# Mutations in a minibinder against an EfeO-type cupredoxin-like domain

A phenylalanine on a surface strand marks the binding site on the target, an EfeO-type cupredoxin-like domain-containing protein from a Deltaproteobacteria bacterium.

Target sequence: MRRSPRSVFAHLAVAGPRATVSRFGEVYAFSPAFVAVHRDEPTEISFWNLQPDDDHDFMLVGPDAQVLMKILLPALRKTTYVFTFHDEGLFTFYCTMHQPEMSGQILVLPSRSG

Starting minibinder, 89 residues: QIQKIKDTRLTIKELKKFISIMIENSGKSNKEIMNEISKSFKPRPEGGDDGSDEESKKRFYRFLYKVFENLIFQFNTKEDLIELLKEIQ

Predicted starting complex, target first:
């Protein structure tokens, strides 16, 4: 019996110019920059690029820098993807055009008890 | 490419330490807890980046603050954090 997808978080938003104000010094950022999910369950990840004129991408890599996904994030578009992790650990994500500032991590936890 | 982001990420060992500090200081204000975390993590680039400049140090501390915000959103009791710590390999 296949389990129904679960939504673990609403979105990884690209922060607007306010994130570049002197407080943090960032021009572009994912928000949140750290997310916990569980392995072996379908996980919905929604990307909201809130910038009117900048495209971004979402590059997700494993512990050995192997590419797990690369998703284009067009300006002012919502992009939704369903992904299932099969390994535990810390996975790194970033925008290939705006690193290191536009980066973060996904913590993949063991399967949940049902 | 991954090399450039080493100063804005944690290792598993560092994450466990981060969570342990949150557990030890449960009940204190968010500001107090972040102060304890900041004291416990040396500003250095992961993997030997050139991180000698103040920009790299600032990026690391900003990243720690972002990690804290997400963890308290998802795991907002001492018991939640203890269980999380047990799940991390």
């Amino acid at each position: 019996m296949r389990r129904s997808p679960r939504s673990v978080f609403a979105h990884l938003a690209v922060a607007g110019p306010r994130a570049t104000v002197s407080r943090f010094g960032e021009v572009y950022a994912f928000s949140p920059a750290f997310v916990a999910v569980h392995r072996d369950e379908p996980t919905e990840i929604s990307f909201w690029n809130l910038q009117p004129d900048d495209d971004h991408d979402f590059m997700l890599v494993g512990p050995d820098a192997q590419v797990l996904m690369k998703i284009l994030l067009p300006a002012l578009r919502k992009t939704t993807y369903v992904f299932t992790f099969h390994d535990e650990g810390l996975f790194t994500f970033y925008c290939t055009m705006h690193q290191p500032e536009m980066s973060g991590q996904i913590l993949v936890l063991p399967s949940r008890s049902g | 490419q991954i090399q450039k982001i080493k100063d804005t990420r944690l290792t598993i060992k560092e994450l466990k330490k981060f969570i342990s500090i949150m557990i030890e200081n449960s009940g204190k204000s968010n500001k107090e807890i972040m102060n304890e975390i900041s004291k416990s993590f040396k500003p250095r680039p992961e993997g030997g980046d050139d991180g000698s400049d103040e920009e790299s140090k600032k990026r690391f501390y900003r990243f720690l603050y972002k990690v804290f915000e997400n963890l308290i959103f998802q795991f907002n009791t001492k018991e939640d954090l203890i269980e999380l710590l047990k799940e991390i390999q």

All structures and binding effects described here were computed, and none was tested experimentally. Each round made one mutation in the current lead, initially the starting design.

## Round 1: F63L

Binder Phe63, in helix 4, rested against target Gln105. Predicted binding worsened with F63L. Leucine made no stable target contact, suggesting that the ring's reach mattered.

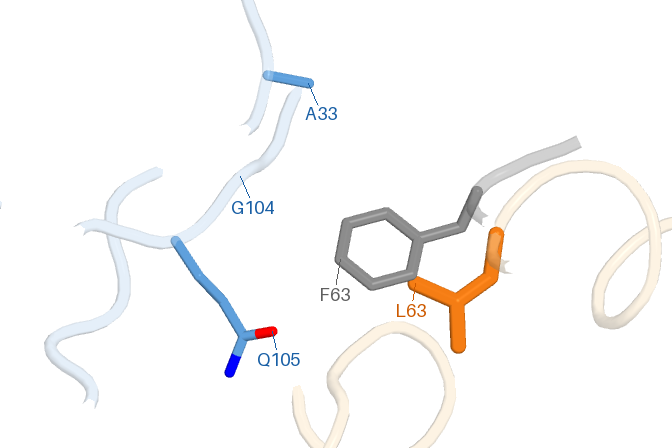
F63L, with the old side chain in gray, the new one in orange and target Ala33, Gly104 and Gln105 in blue. The close-ups each come from a single predicted structure, whose polar contacts are dashed; the discussion ignores those that don't recur across predictions.

## Round 2: F75V

Binder Phe75, in a loop, lay against target Ala36. In a word, the prediction for F75V was worse. Valine, probably too short, lost that contact, and new packing by binder Ile2 and Arg9 did not compensate.

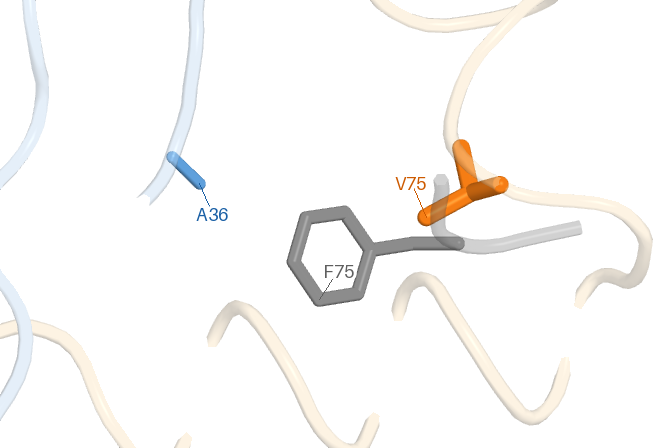
F75V beside target Ala36.

## Round 3: Q1H

Gln1, at the binder's N-terminus, contacted target Gln99. The short version for Q1H: worse predicted binding. Histidine only grazed target Tyr94 and Gln99, perhaps because its rigid ring fitted poorly.

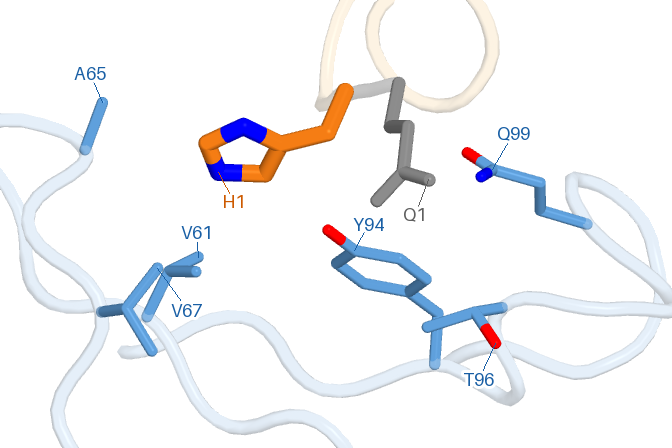
Q1H near target Tyr94, Thr96 and Gln99.

## Round 4: L84F

Binder Leu84, in helix 5, met target Leu109. Modeled binding weakened with L84F. The ring additionally reached target Phe34, Ala36 and Leu107, but binder Leu15, Gln74 and Phe75 lost contacts, suggesting that it crowded its neighbors.

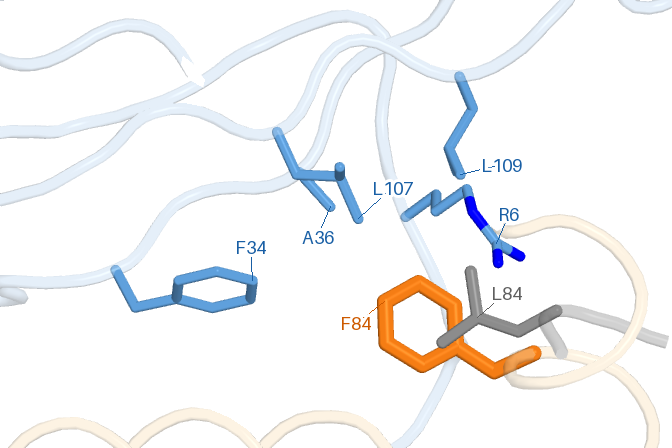
L84F among target Phe34, Ala36, Leu107 and Leu109.

## Round 5: L71E

Binder Leu71, in helix 4, leaned on target Phe34. The computed verdict on L71E was far worse. No reliable binding arrangement emerged, plausibly because burying a carboxylate against a nonpolar ring is costly.

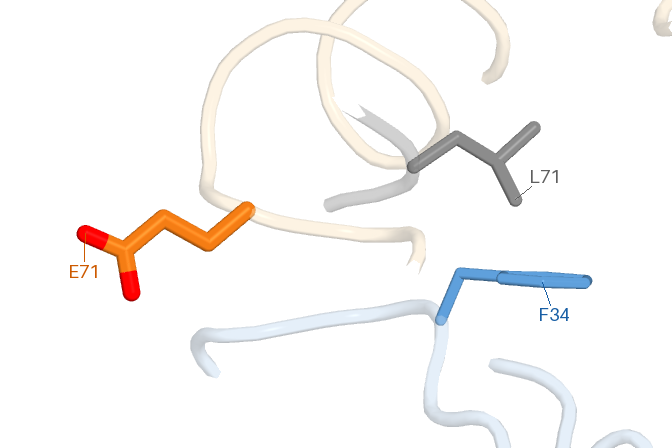
L71E overlaid on the earlier design's pose, beside target Phe34.

## Round 6: L10N

Binder Leu10, in a loop, made a backbone hydrogen bond to target Gln105. In short, L10N was predicted to make binding much worse. The complex could not be modeled with confidence. Asparagine offers the same backbone, so leucine's nonpolar side chain may have held the loop in place.

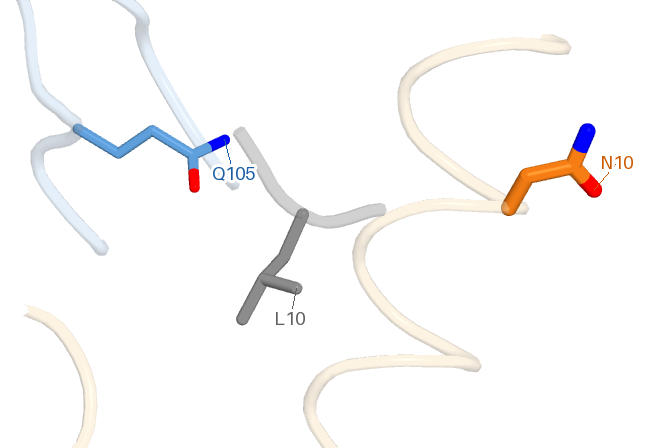
L10N overlaid on the earlier design's pose, beside target Gln105.

## Round 7: V67I

Binder Val67, in helix 4, touched target Phe34. Predicted binding declined with V67I. The larger isoleucine touched the same ring, so the contacts did not explain the loss.

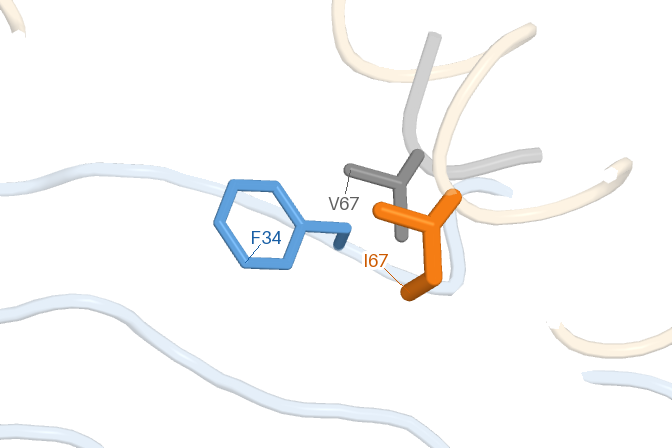
V67I beside target Phe34.

## Round 8: I12L

Binder Ile12, in helix 2, sat against target Gly89 and Leu90. In a word, the forecast for I12L was neutral. Leucine kept the nonpolar contact with Leu90, which apparently sufficed. The mutation was not retained.

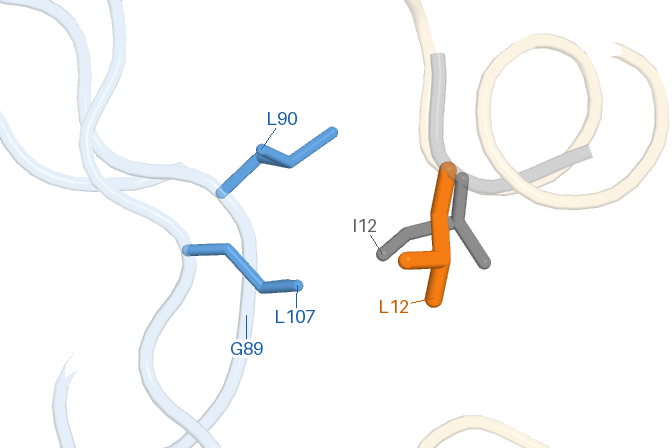
I12L near target Gly89, Leu90 and Leu107.

## Round 9: Q74L

Binder Gln74, in helix 4, hydrogen-bonded to the backbone of target Ala36. The short version for Q74L: binding was predicted to weaken. Leucine merely brushed target Phe34, Val35 and Ala36. Losing the amide's hydrogen bond probably outweighed contacts gained near the binder's N-terminus.

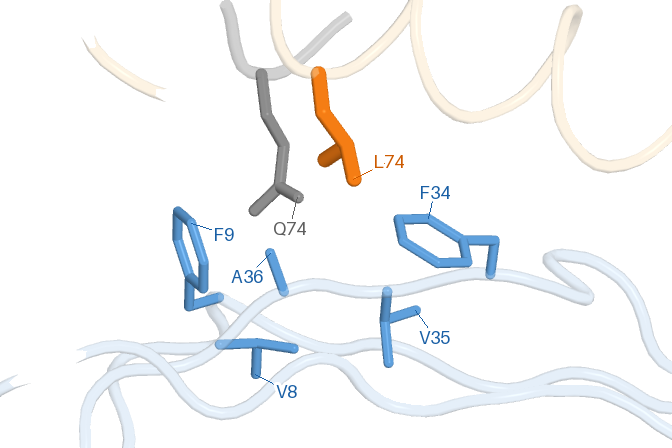
Q74L alongside target Phe34, Val35 and Ala36.

## Round 10: F75L

F75L replaced the binder loop's ring that covered target Ala36. Binding was predicted to worsen. Leucine, like valine, made no lasting contact, and binder Gln74 lost its hydrogen bond. Hydrophobicity without the ring's reach appeared insufficient.

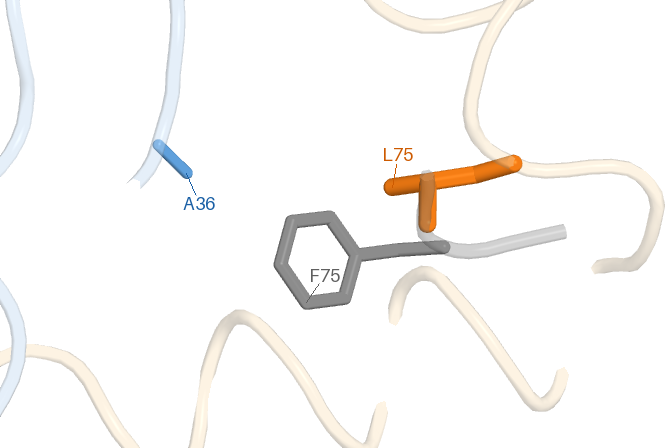
F75L beside target Ala36.

## Round 11: L84Y

L84Y altered the binder's helix 5 leucine opposite target Leu109. Summed up, the prediction was far worse. Tyrosine contacted target Ala36, Leu107 and Leu109, while binder Phe75 lost its contact with Ala36. Both rings tried here seemed too bulky, and the hydroxyl may have added a burial penalty.

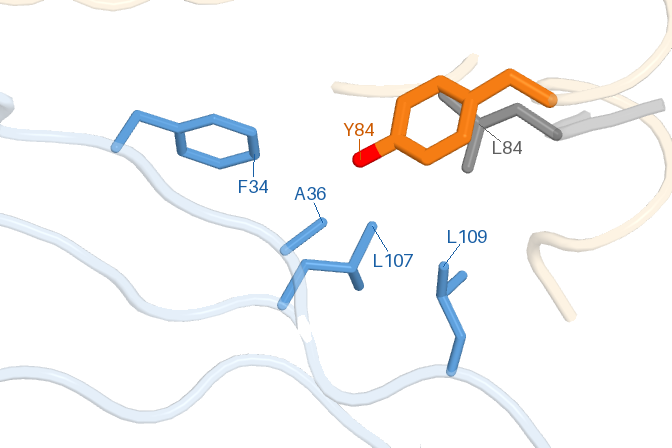
L84Y among target Phe34, Ala36, Leu107 and Leu109.

## Round 12: Q1N

Q1N shortened the binder's terminal glutamine, which lay against target Gln99. In brief, modeled binding was better, and this variant became the current lead. Asparagine hardly contacted Gln99, but binder Ile2 gained packing against target Val61. A smaller amide may have let the terminus settle, although the contacts gave no firm explanation.

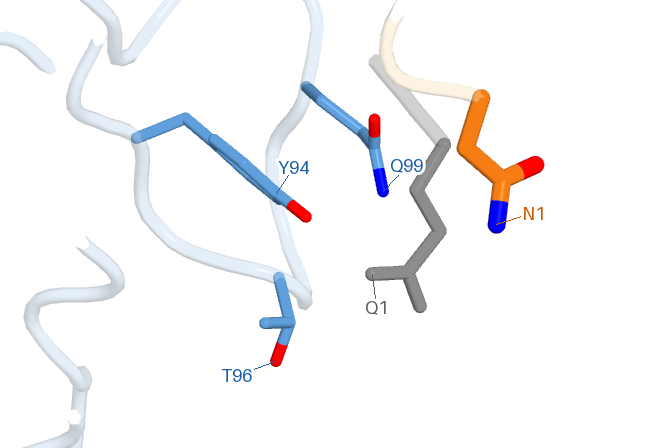
Q1N near target Tyr94, Thr96 and Gln99.

## Round 13: F63K

Binder Phe63 still met target Gln105 from helix 4. Predicted binding fell sharply with F63K. No dependable pose was found. Like leucine, lysine removed the ring, and it probably also put a charge in a sheltered position.

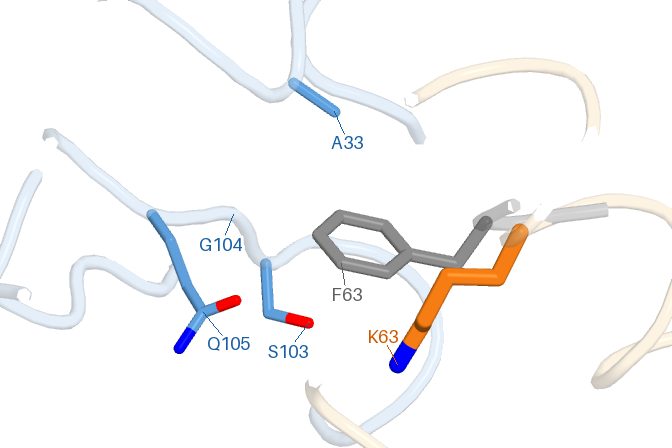
F63K with target Ala33, Ser103, Gly104 and Gln105.

## Round 14: I2V

Binder Ile2, in helix 1, contacted target Val61 and Thr92 in the current lead. In a word, I2V was modeled as worse. Valine only skimmed target Ala65, Tyr94 and Gln99, and binder Ile5 lost contact with target Ser103. The shorter side chain presumably loosened this helix's fit.

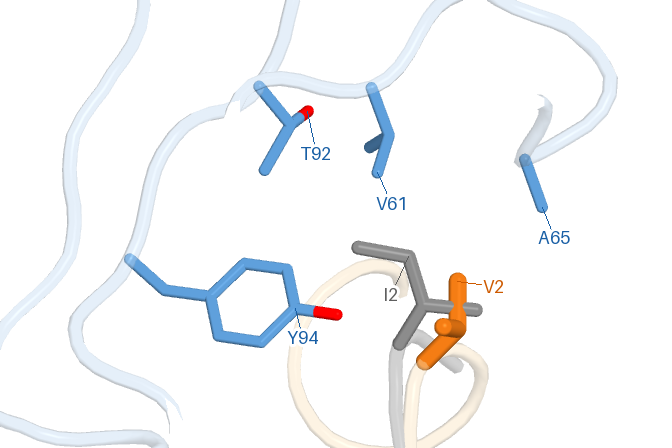
I2V among target Val61, Ala65, Thr92 and Tyr94.

## Round 15: Q74F

From helix 4, binder Gln74 lay along target Val35 and Ala36, hydrogen-bonding to the latter's backbone. The short version for Q74F: much worse computed binding. Phenylalanine kept only the Val35 contact, and binder Ile2 and Phe63 each lost packing. As with leucine, the missing hydrogen bond was a probable cause, here perhaps compounded by bulk.

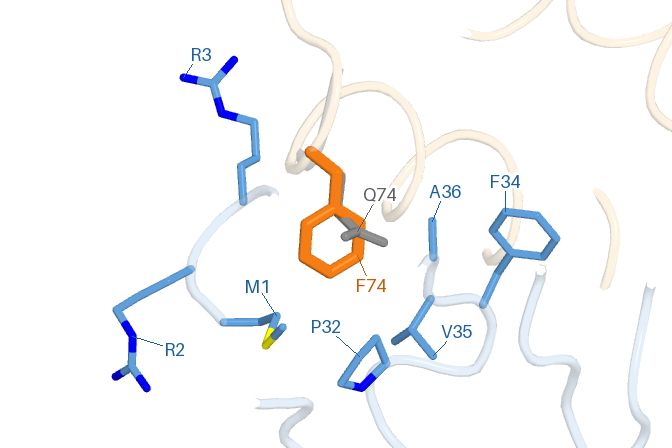
Q74F near target Pro32, Phe34, Val35 and Ala36.

## Round 16: R9L

Binder Arg9, in the loop after helix 1, rested on target Gln105. Predicted binding improved with R9L, which joined Q1N in the current lead. Leucine contacted target Thr92, Gly104 and Gln105, and a compact nonpolar group may better cover the surface left open by glycine.

Elsewhere, binder Lys4 reached target Pro100, binder Phe63 reached target Gly104, and binder Arg62 formed a salt bridge with target Glu101. Binder Ile2 and Ile5 gave up some contacts, suggesting a wider adjustment of the interface.

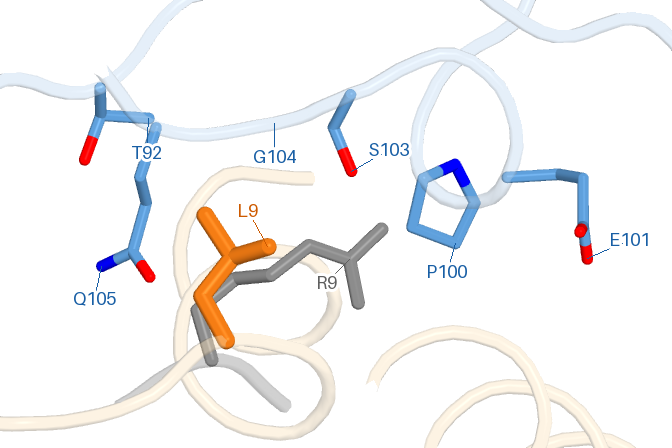
R9L with target Thr92, Gly104 and Gln105.

## Round 17: K4D

Binder Lys4, in helix 1, touched target Pro100. In a word, the estimate for K4D was neutral. Aspartate kept the contact, suggesting that charge mattered little here. The current lead retained lysine.

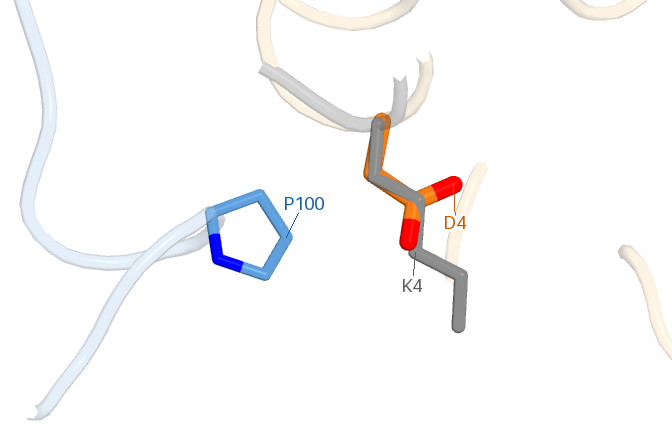
K4D beside target Pro100.

## Round 18: N70D

Binder Asn70, in helix 4, contacted target Pro32 and Phe34 and hydrogen-bonded to the Phe34 backbone. The short version for N70D: little predicted change. Aspartate kept these interactions and added a bond to the backbone of target Ala33. Binder Gln74 and Glu87 also gained hydrogen bonds, though Gln74 lost some packing. The cost of desolvating a charge may have canceled the gains, and the mutation was not carried forward.

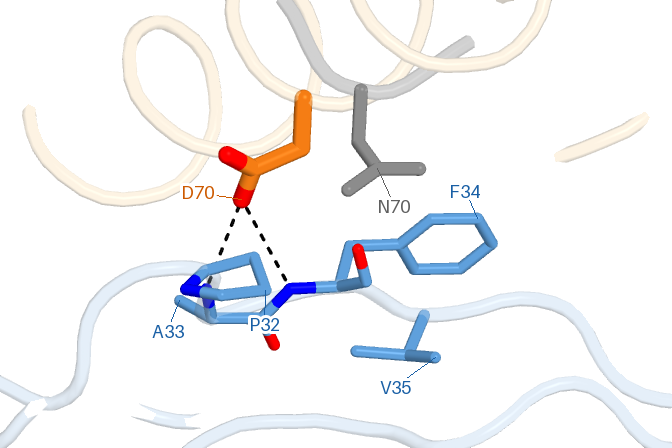
N70D alongside target Pro32, Ala33, Phe34 and Val35.

## The final design: Q1N and R9L

The best design combined Q1N and R9L. It had a confidently modeled interface and was predicted to bind far better than the starting design.

Final sequence: NIQKIKDTLLTIKELKKFISIMIENSGKSNKEIMNEISKSFKPRPEGGDDGSDEESKKRFYRFLYKVFENLIFQFNTKEDLIELLKEIQ

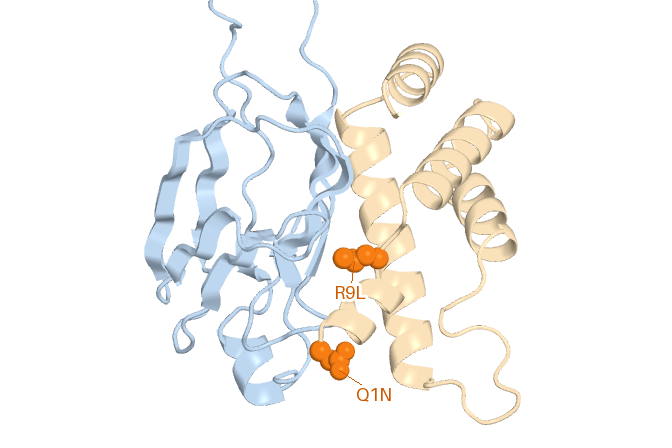
The final complex, with the target in pale blue, the binder in pale orange and the Q1N and R9L side chains as orange spheres.

## What this target wants from a binder

The predictions favored closely fitted nonpolar side chains over target Phe34, Leu90, Leu107 and Leu109, supplied by binder Leu15, Val67, Leu71, Leu84, Ile88 and either isoleucine or leucine at position 12. Around target Gly104 and Gln105, they favored binder Leu9 and Phe63, with Leu10 providing a backbone hydrogen bond.

Along the target strand from Phe34 to Ala36, the models preferred phenylalanine at binder position 75 and polar partners for the backbone: glutamine at 74 and asparagine or aspartate at 70. Near the target loop from Gln99 to Glu101, binder Asn1 and Ile2 fared best among the residues tried. Binder Arg62 and Lys66 paired with target Glu101, although neither was varied.

The predictions argued against replacing the rings at binder positions 63 and 75, adding bulk at 67 or 84, introducing charge at 63 or 71, making position 10 polar, or making position 74 nonpolar.